Scientist: The target is the LysR-family transcriptional regulator YhaJ, possibly just one domain of it: MAKERALTLEALRVMDAIDRRGSFAAAADELGRVPSALSYTMQKLEEELDVVLFDRSGHRTKFTNVGRMLLERGRVLLEAADKLTTDAEALSRGWETHLTIVTEALVPTPDLFPLIEKLATKSNTPAVDYH

The starting nanobody, numbered sequentially along its chain, is: QVQLVEYGGGSVQAGGYLRLSCVASGSSISDYPMGWYRQAPGKERELVASIDIYRVTEYADSVKGRFTISRDNAKNTVYLQMNSLKPEDTAVYYCAAPRPPRPGEPYWGQGTQVTVSS

Predicted starting complex, target first:
């Protein structure tokens, strides 16, 4: 039976911030959270995965080999999630963008701005899709 | 199972500084949260600072910005850097570690006296 994992996008973003900022406190500051919340998130992740992600033998925050692997592959997942969000937003806006271009194509061409032209003055060129 | 010994106490003038050390033996402290407590005469023992296994720290409001807790797991030692000392910081300072299976009853060190004169 498959077990739900504590490995979430939130947990991966915490790991990413810890790596970039060098400490839990600095990562918490960046993420707008209290440091104890990050401790809880990482402790829960380590417990549920039954792994050790941070090397506790020295003075400073270091990832173990497992922690480094999870972080590196986790960044790929974070990038994919960010792209998914961006693609969803663009798809949602696609109908509105199409409507805007059609509306601007009805404006007389000599009155169009260079800035708006980058979208709308093209209504007079063969390269612009009029449909 | 764990023995804790505090070092570094003493007498200083107000505005001065001290660094306390708590050396643990018998067991590693790497996997446990650690704390510094203090007890002034006629008062209950109070938490001053704590540090967890990820080095996340918490401080009593009365010492925030003046005291810093840290840990060196390779030396099995916890530190308390005390800056800008005030007469009200005068107390016996104790290092504490959890006592499994009942962490509500910690192991205590013998304590080290800190005296701050005005």
């Amino acid at each position: 039976m498959a077990k739900e994992r504590a490995l979430t996008l939130e947990a991966l973003r915490v790991m990413d911030a810890i790596d970039r900022r060098g400490s839990f406190a600095a990562a918490a500051d960046e993420l707008g959270r209290v440091p104890s919340a990050l401790s809880y998130t990482m402790q829960k992740l380590e417990e549920e995965l039954d792994v050790v992600l941070f090397d506790r033998s020295g003075h400073r925050t270091k990832f173990t080999n497992v922690g480094r692997m999870l972080l590196e592959r986790g960044r790929v997942l974070l990038e994919a999630a960010d792209k998914l969000t961006t693609d969803a937003e663009a798809l949602s806006r696609g109908w509105e963008t199409h409507l805007t271009i059609v509306t601007e194509a009805l404006v007389p061409t000599p009155d169009l701005f260079p800035l708006i032209e980058k979208l709308a003055t093209k209504s007079n060129t063969p390269a612009v899709d009029y449909h | 199972q764990v023995q804790l010994v505090e070092y570094g106490g003493g007498s200083v003038q107000a505005g001065g500084y001290l660094r306390l050390s708590c050396v643990a033996s018998g067991s590693s402290i790497s996997d446990y949260p650690m704390g510094w407590y203090r007890q002034a005469p006629g008062k209950e023992r109070e938490l001053v600072a704590s540090i967890d296994i990820y080095r996340v720290t918490e401080y009593a409001d009365s010492v925030k910005g003046r005291f810093t807790i840290s840990r060196d797991n390779a030396k099995n030692t916890v530190y308390l850097q005390m800056n800008s000392l005030k007469p009200e910081d005068t107390a016996v300072y104790y290092c504490a570690a959890p006592r499994p299976p009942r962490p509500g009853e910690p192991y205590w060190g013998q304590g080290t006296q800190v005296t701050v004169s005005s």

Colleague: All structures and changes in binding here are predictions, not measurements.

Scientist: What does S30W+D52Y do to the nanobody?

Colleague: The modelled interaction gets weaker. In CDR1, W30 packs on target R56, which serine only grazed, and adds a backbone hydrogen bond. In CDR2, Y52 trades aspartate's hydrogen bond to target S39 for packing on S36 and S39. The pose shifts, and framework N73 loses its bond to R56's backbone. The bulky pair may fit poorly.

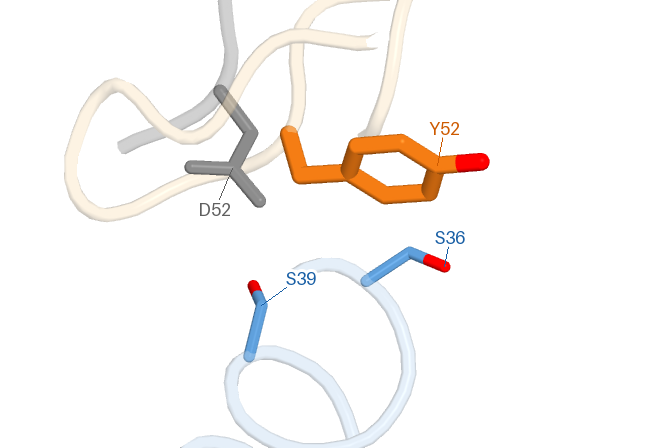
D52Y beside target S36 and S39, with the old side chain gray, the new one orange and target residues blue. These views use one predicted model apiece and draw its polar contacts as dashes; only those that persist from model to model count as bonds in the text.

Scientist: And Y54R, from the starting sequence?

Colleague: Predicted binding is far weaker, with no reliable pose. This CDR2 tyrosine packs against target F24, S39, M42, Q43, E46 and F54, and hydrogen-bonds to E46 and Q43's backbone. A flexible, charged arginine probably cannot replace a flat ring on that partly hydrophobic surface.

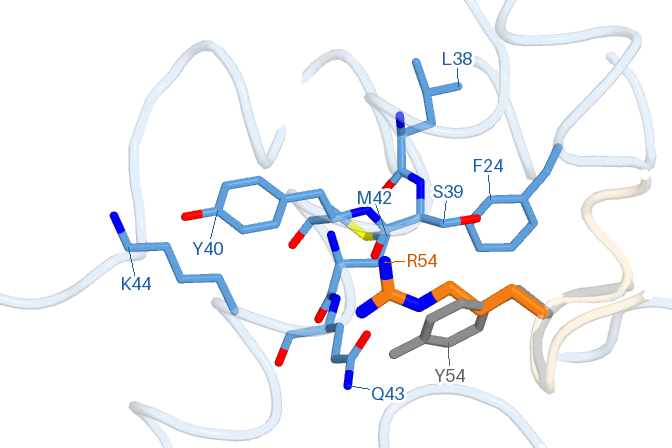
Y54R laid onto the earlier pose, near target F24, S39, M42 and Q43.

Scientist: How about S30L+P98K+P100F+P101H?

Colleague: This strengthens the modelled interaction and becomes the parent sequence. L30 packs on target R56 and makes a backbone hydrogen bond to it. In CDR3, where the prolines had no steady contacts, F100 packs on target Q43, while H101 touches and hydrogen-bonds to E47. K98 makes no lasting contact. The broader interface plausibly helps, but no single change can take the credit.

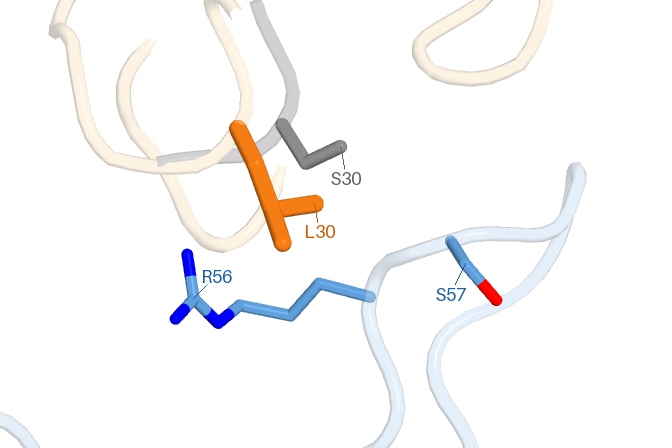
S30L beside target R56 and S57.

Scientist: What happens with L30Q+D52E?

Colleague: The modelled interaction weakens sharply. Q30 still packs on target R56 but loses the backbone hydrogen bond, while E52 keeps the bond to target S39. Leucine and the shorter acid may fit better, though this step cannot separate their effects.

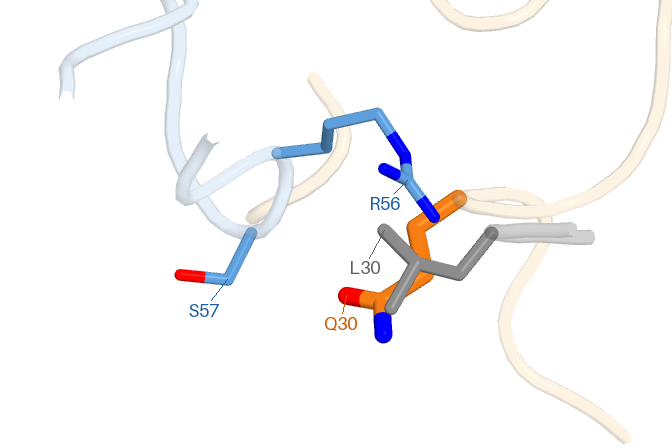
L30Q beside target R56 and S57.

Scientist: And P33L by itself?

Colleague: The predicted interaction gets stronger, so L33 joins the parent sequence. Neither residue at this CDR1 position steadily touches the target. Meanwhile, binder H101 moves from target E47 to Y40. The contacts don't explain the gain; an effect on loop shape is possible.

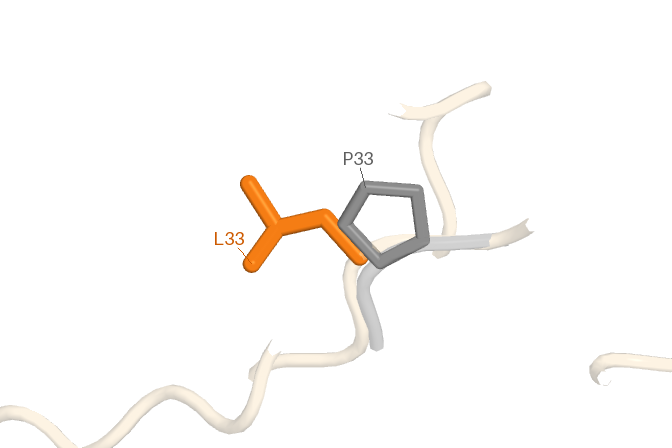
P33L, with no target residue close enough to draw.

Scientist: What does D52E do alone?

Colleague: It weakens the modelled interaction. The hydrogen bond to target S39 survives and binder R55 gains one to target T61, but binder Y54 stops packing on target E46. Since the charge is unchanged, the extra length probably unsettles the CDR2 fit.

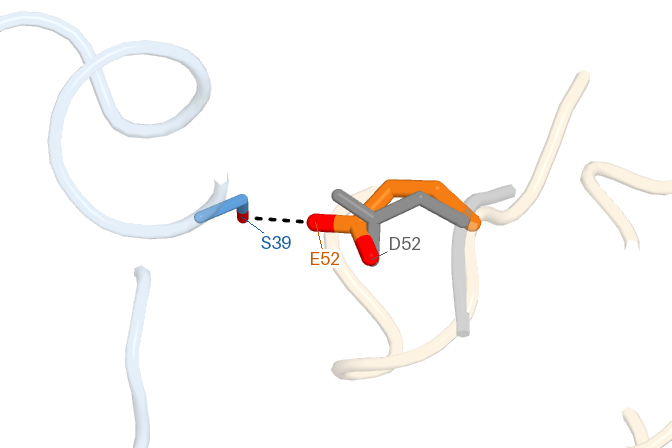
D52E beside target S39.

Scientist: Where does D52N+P103G lead?

Colleague: To a stronger modelled interaction and a new parent sequence. N52 keeps aspartate's size and its bond to target S39, without the charge. Position 103 in CDR3 has no steady contact before or after. New hydrogen bonds link binder Y54 to target M42's backbone, F100's backbone to Q43, and H101 to E46, though R55 loses one to H59's backbone. Glycine may let CDR3 settle, but either change could be responsible.

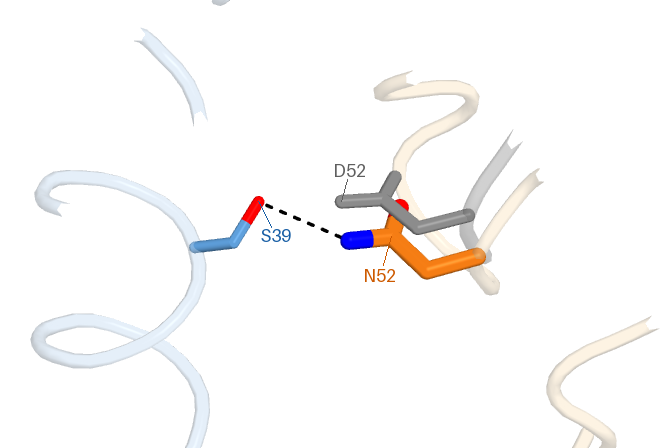
D52N beside target S39.

Scientist: What about V56P+F100I?

Colleague: The modelled interaction becomes much weaker, and no trustworthy pose emerges. In the parent sequence, CDR2's V56 packs on target F24 and P35, and F100 lies against Q43. Proline could distort CDR2, or branched isoleucine could be a poor substitute for the ring.

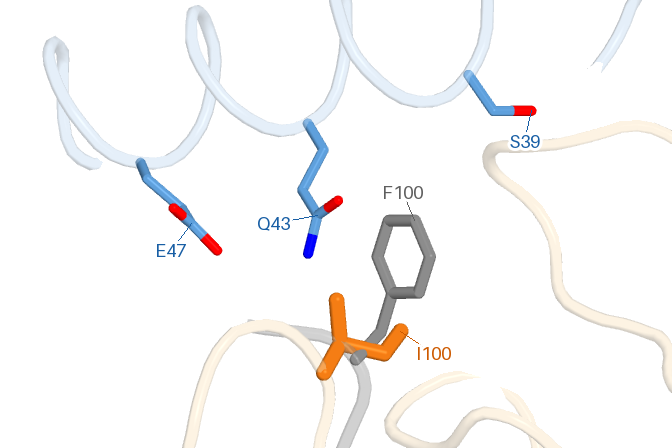
F100I laid onto the earlier pose, near target S39, Q43 and E47.

Scientist: And D31N+N52D+F100P+R102D?

Colleague: There is a large drop in predicted binding. N31 in CDR1 reduces the salt bridge with target R56 to a hydrogen bond, while D52 still bonds to S39. P100 touches target Q43 without the backbone hydrogen bond, and D102 loses the one R102 made to target E47. Added negative charge near target E46 and E47 may contribute.

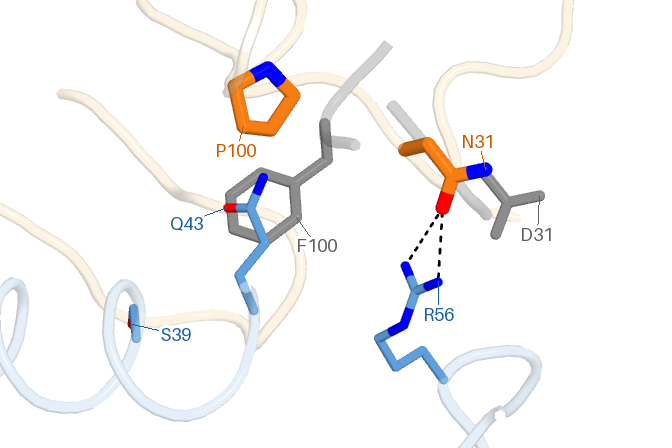
F100P and D31N with target S39, Q43 and R56.

Scientist: How does F100G+H101Y fare?

Colleague: Far weaker, in the model. Without a side chain, G100 scarcely reaches target Q43. Y101 packs on target Y40, Q43, K44 and E47, but lacks the hydrogen bonds that H101 makes to E46 and E47 in the parent sequence. Wider packing apparently cannot make up for these combined losses.

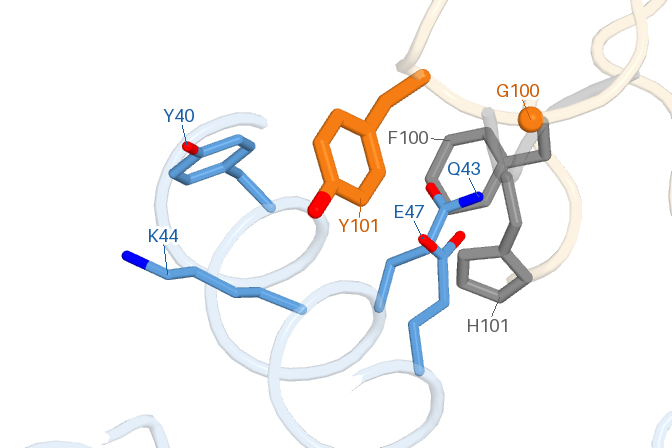
H101Y and F100G near target Y40, Q43, K44 and E47, with the old binder laid onto the new pose.

Scientist: What comes of D31N+N52D+H101R+G103P?

Colleague: The modelled interaction gets weaker. N31 again gives up the salt bridge to target R56. Despite its positive charge, R101 leaves target E46 and E47, packing on Y40 and Q43 and hydrogen-bonding to the latter. D52 still bonds to S39 and P103 has no steady contact, but reverting them accompanies the loss of binder Y54's bond to target M42 and F100's to Q43. Any of these could matter.

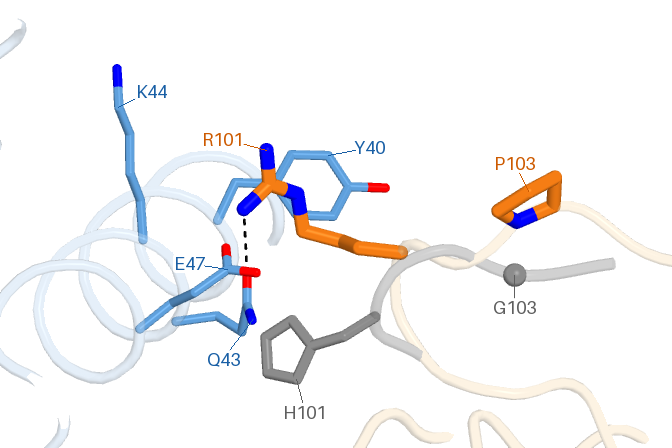
H101R and G103P, with target Y40, Q43, K44 and E47 drawn and the old binder laid onto the new pose.

Scientist: And F100N on its own?

Colleague: Predicted binding weakens greatly. N100 hydrogen-bonds to target Q43, but the ring's packing is gone, and neighbouring H101 loses its bond to target E46 and its packing on E47. This suggests that phenylalanine both covers Q43 and helps position the loop, which would fit the poor showing of variants carrying isoleucine, proline or glycine here.

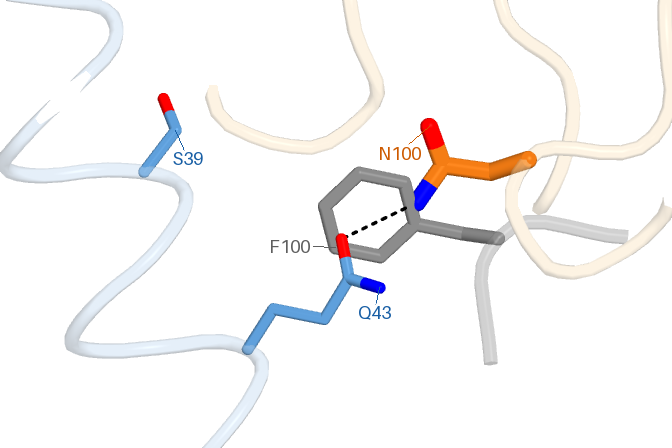
F100N beside target S39 and Q43.

Scientist: What is the result of D31E+Y54N+H101F+R102E?

Colleague: A much weaker modelled interaction, without a dependable pose. N54 removes the central ring, F101 cannot make histidine's side-chain hydrogen bonds, and E102 brings an acid near target E47. E31 keeps the charge that pairs with target R56 but alters its reach. The causes can't be separated.

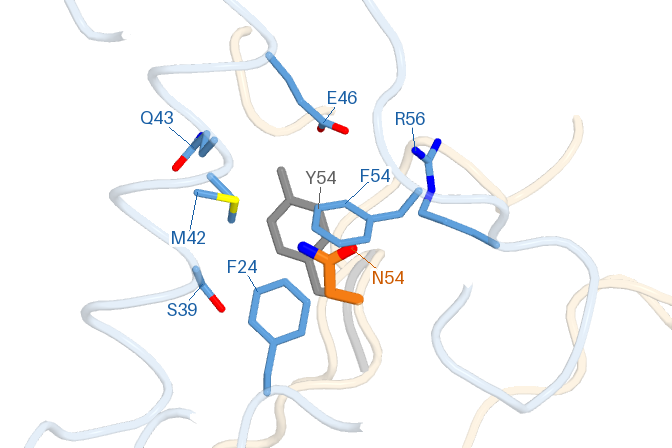
Y54N laid onto the earlier pose, among target F24, S39, M42, Q43, E46, F54 and R56.

Scientist: And D31N+Y54L+R55K+R102E?

Colleague: Predicted binding falls steeply, and the pose is uncertain. L54 is hydrophobic but lacks tyrosine's ring and hydroxyl. K55 replaces a CDR2 arginine that packs on target H59 and bonds to G58's backbone. N31 removes the charge facing target R56, and E102 reverses the one near E47. Losing Y54 is a likely contributor, since replacing it alone was also very costly.

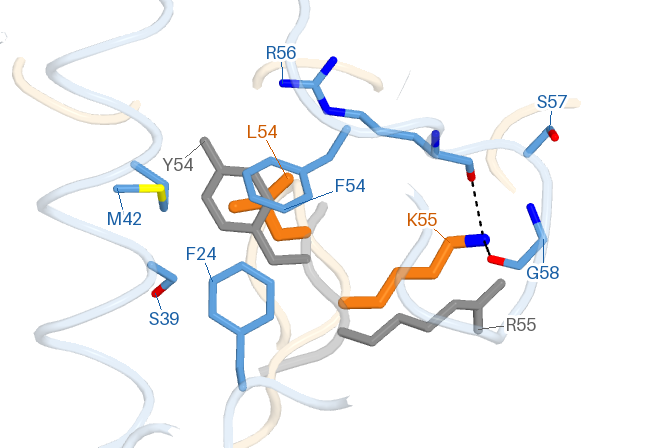
Y54L and R55K near target F24, S39, M42, F54, R56, S57 and G58.

Scientist: What does Y32F+P106R do?

Colleague: The modelled interaction is essentially unchanged, and the parent sequence stays. Neither position 32 in CDR1 nor 106 in CDR3 steadily contacts the target before or after, which may explain the tolerance.

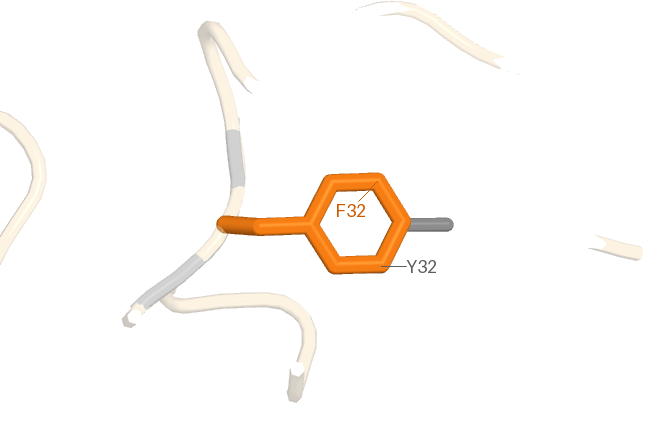
Y32F, with no target residue near enough to show.

Scientist: Which design comes out best overall?

Colleague: The one carrying S30L+P33L+D52N+P98K+P100F+P101H+P103G, with a confident modelled interface and far stronger predicted binding than the start: QVQLVEYGGGSVQAGGYLRLSCVASGSSILDYLMGWYRQAPGKERELVASINIYRVTEYADSVKGRFTISRDNAKNTVYLQMNSLKPEDTAVYYCAAKRFHRGGEPYWGQGTQVTVSS

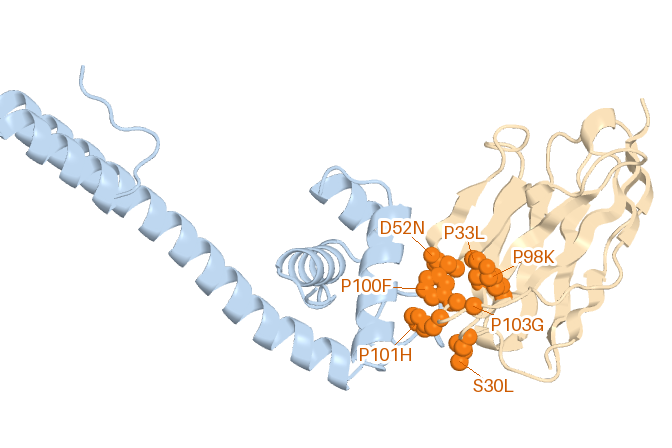
The whole final complex, with the target pale blue, the binder pale orange and side chains that differ from the start as orange spheres.

Scientist: So what does this target want from a binder?

Colleague: The predictions favor tyrosine at binder position 54, against target F24, M42 and F54 and bonded to E46. Beside it, they favor a short hydrogen-bonding residue at 52 for target S39, with asparagine in the best design. That design also keeps V56 on target F24 and P35, and R55 at target G58 and H59. Around target R56, it has binder L30 and I53 for packing and D31 for a salt bridge.

In CDR3, the predictions favor phenylalanine at 100 against target Q43, followed by H101 and R102 along the acidic E46 and E47 patch. L33 helps without a steady contact. They argue against replacing Y54 or F100, or lengthening residue 52. Neutralizing D31, replacing H101 and placing an acid at 102 also look unfavorable, though those appear only alongside other changes.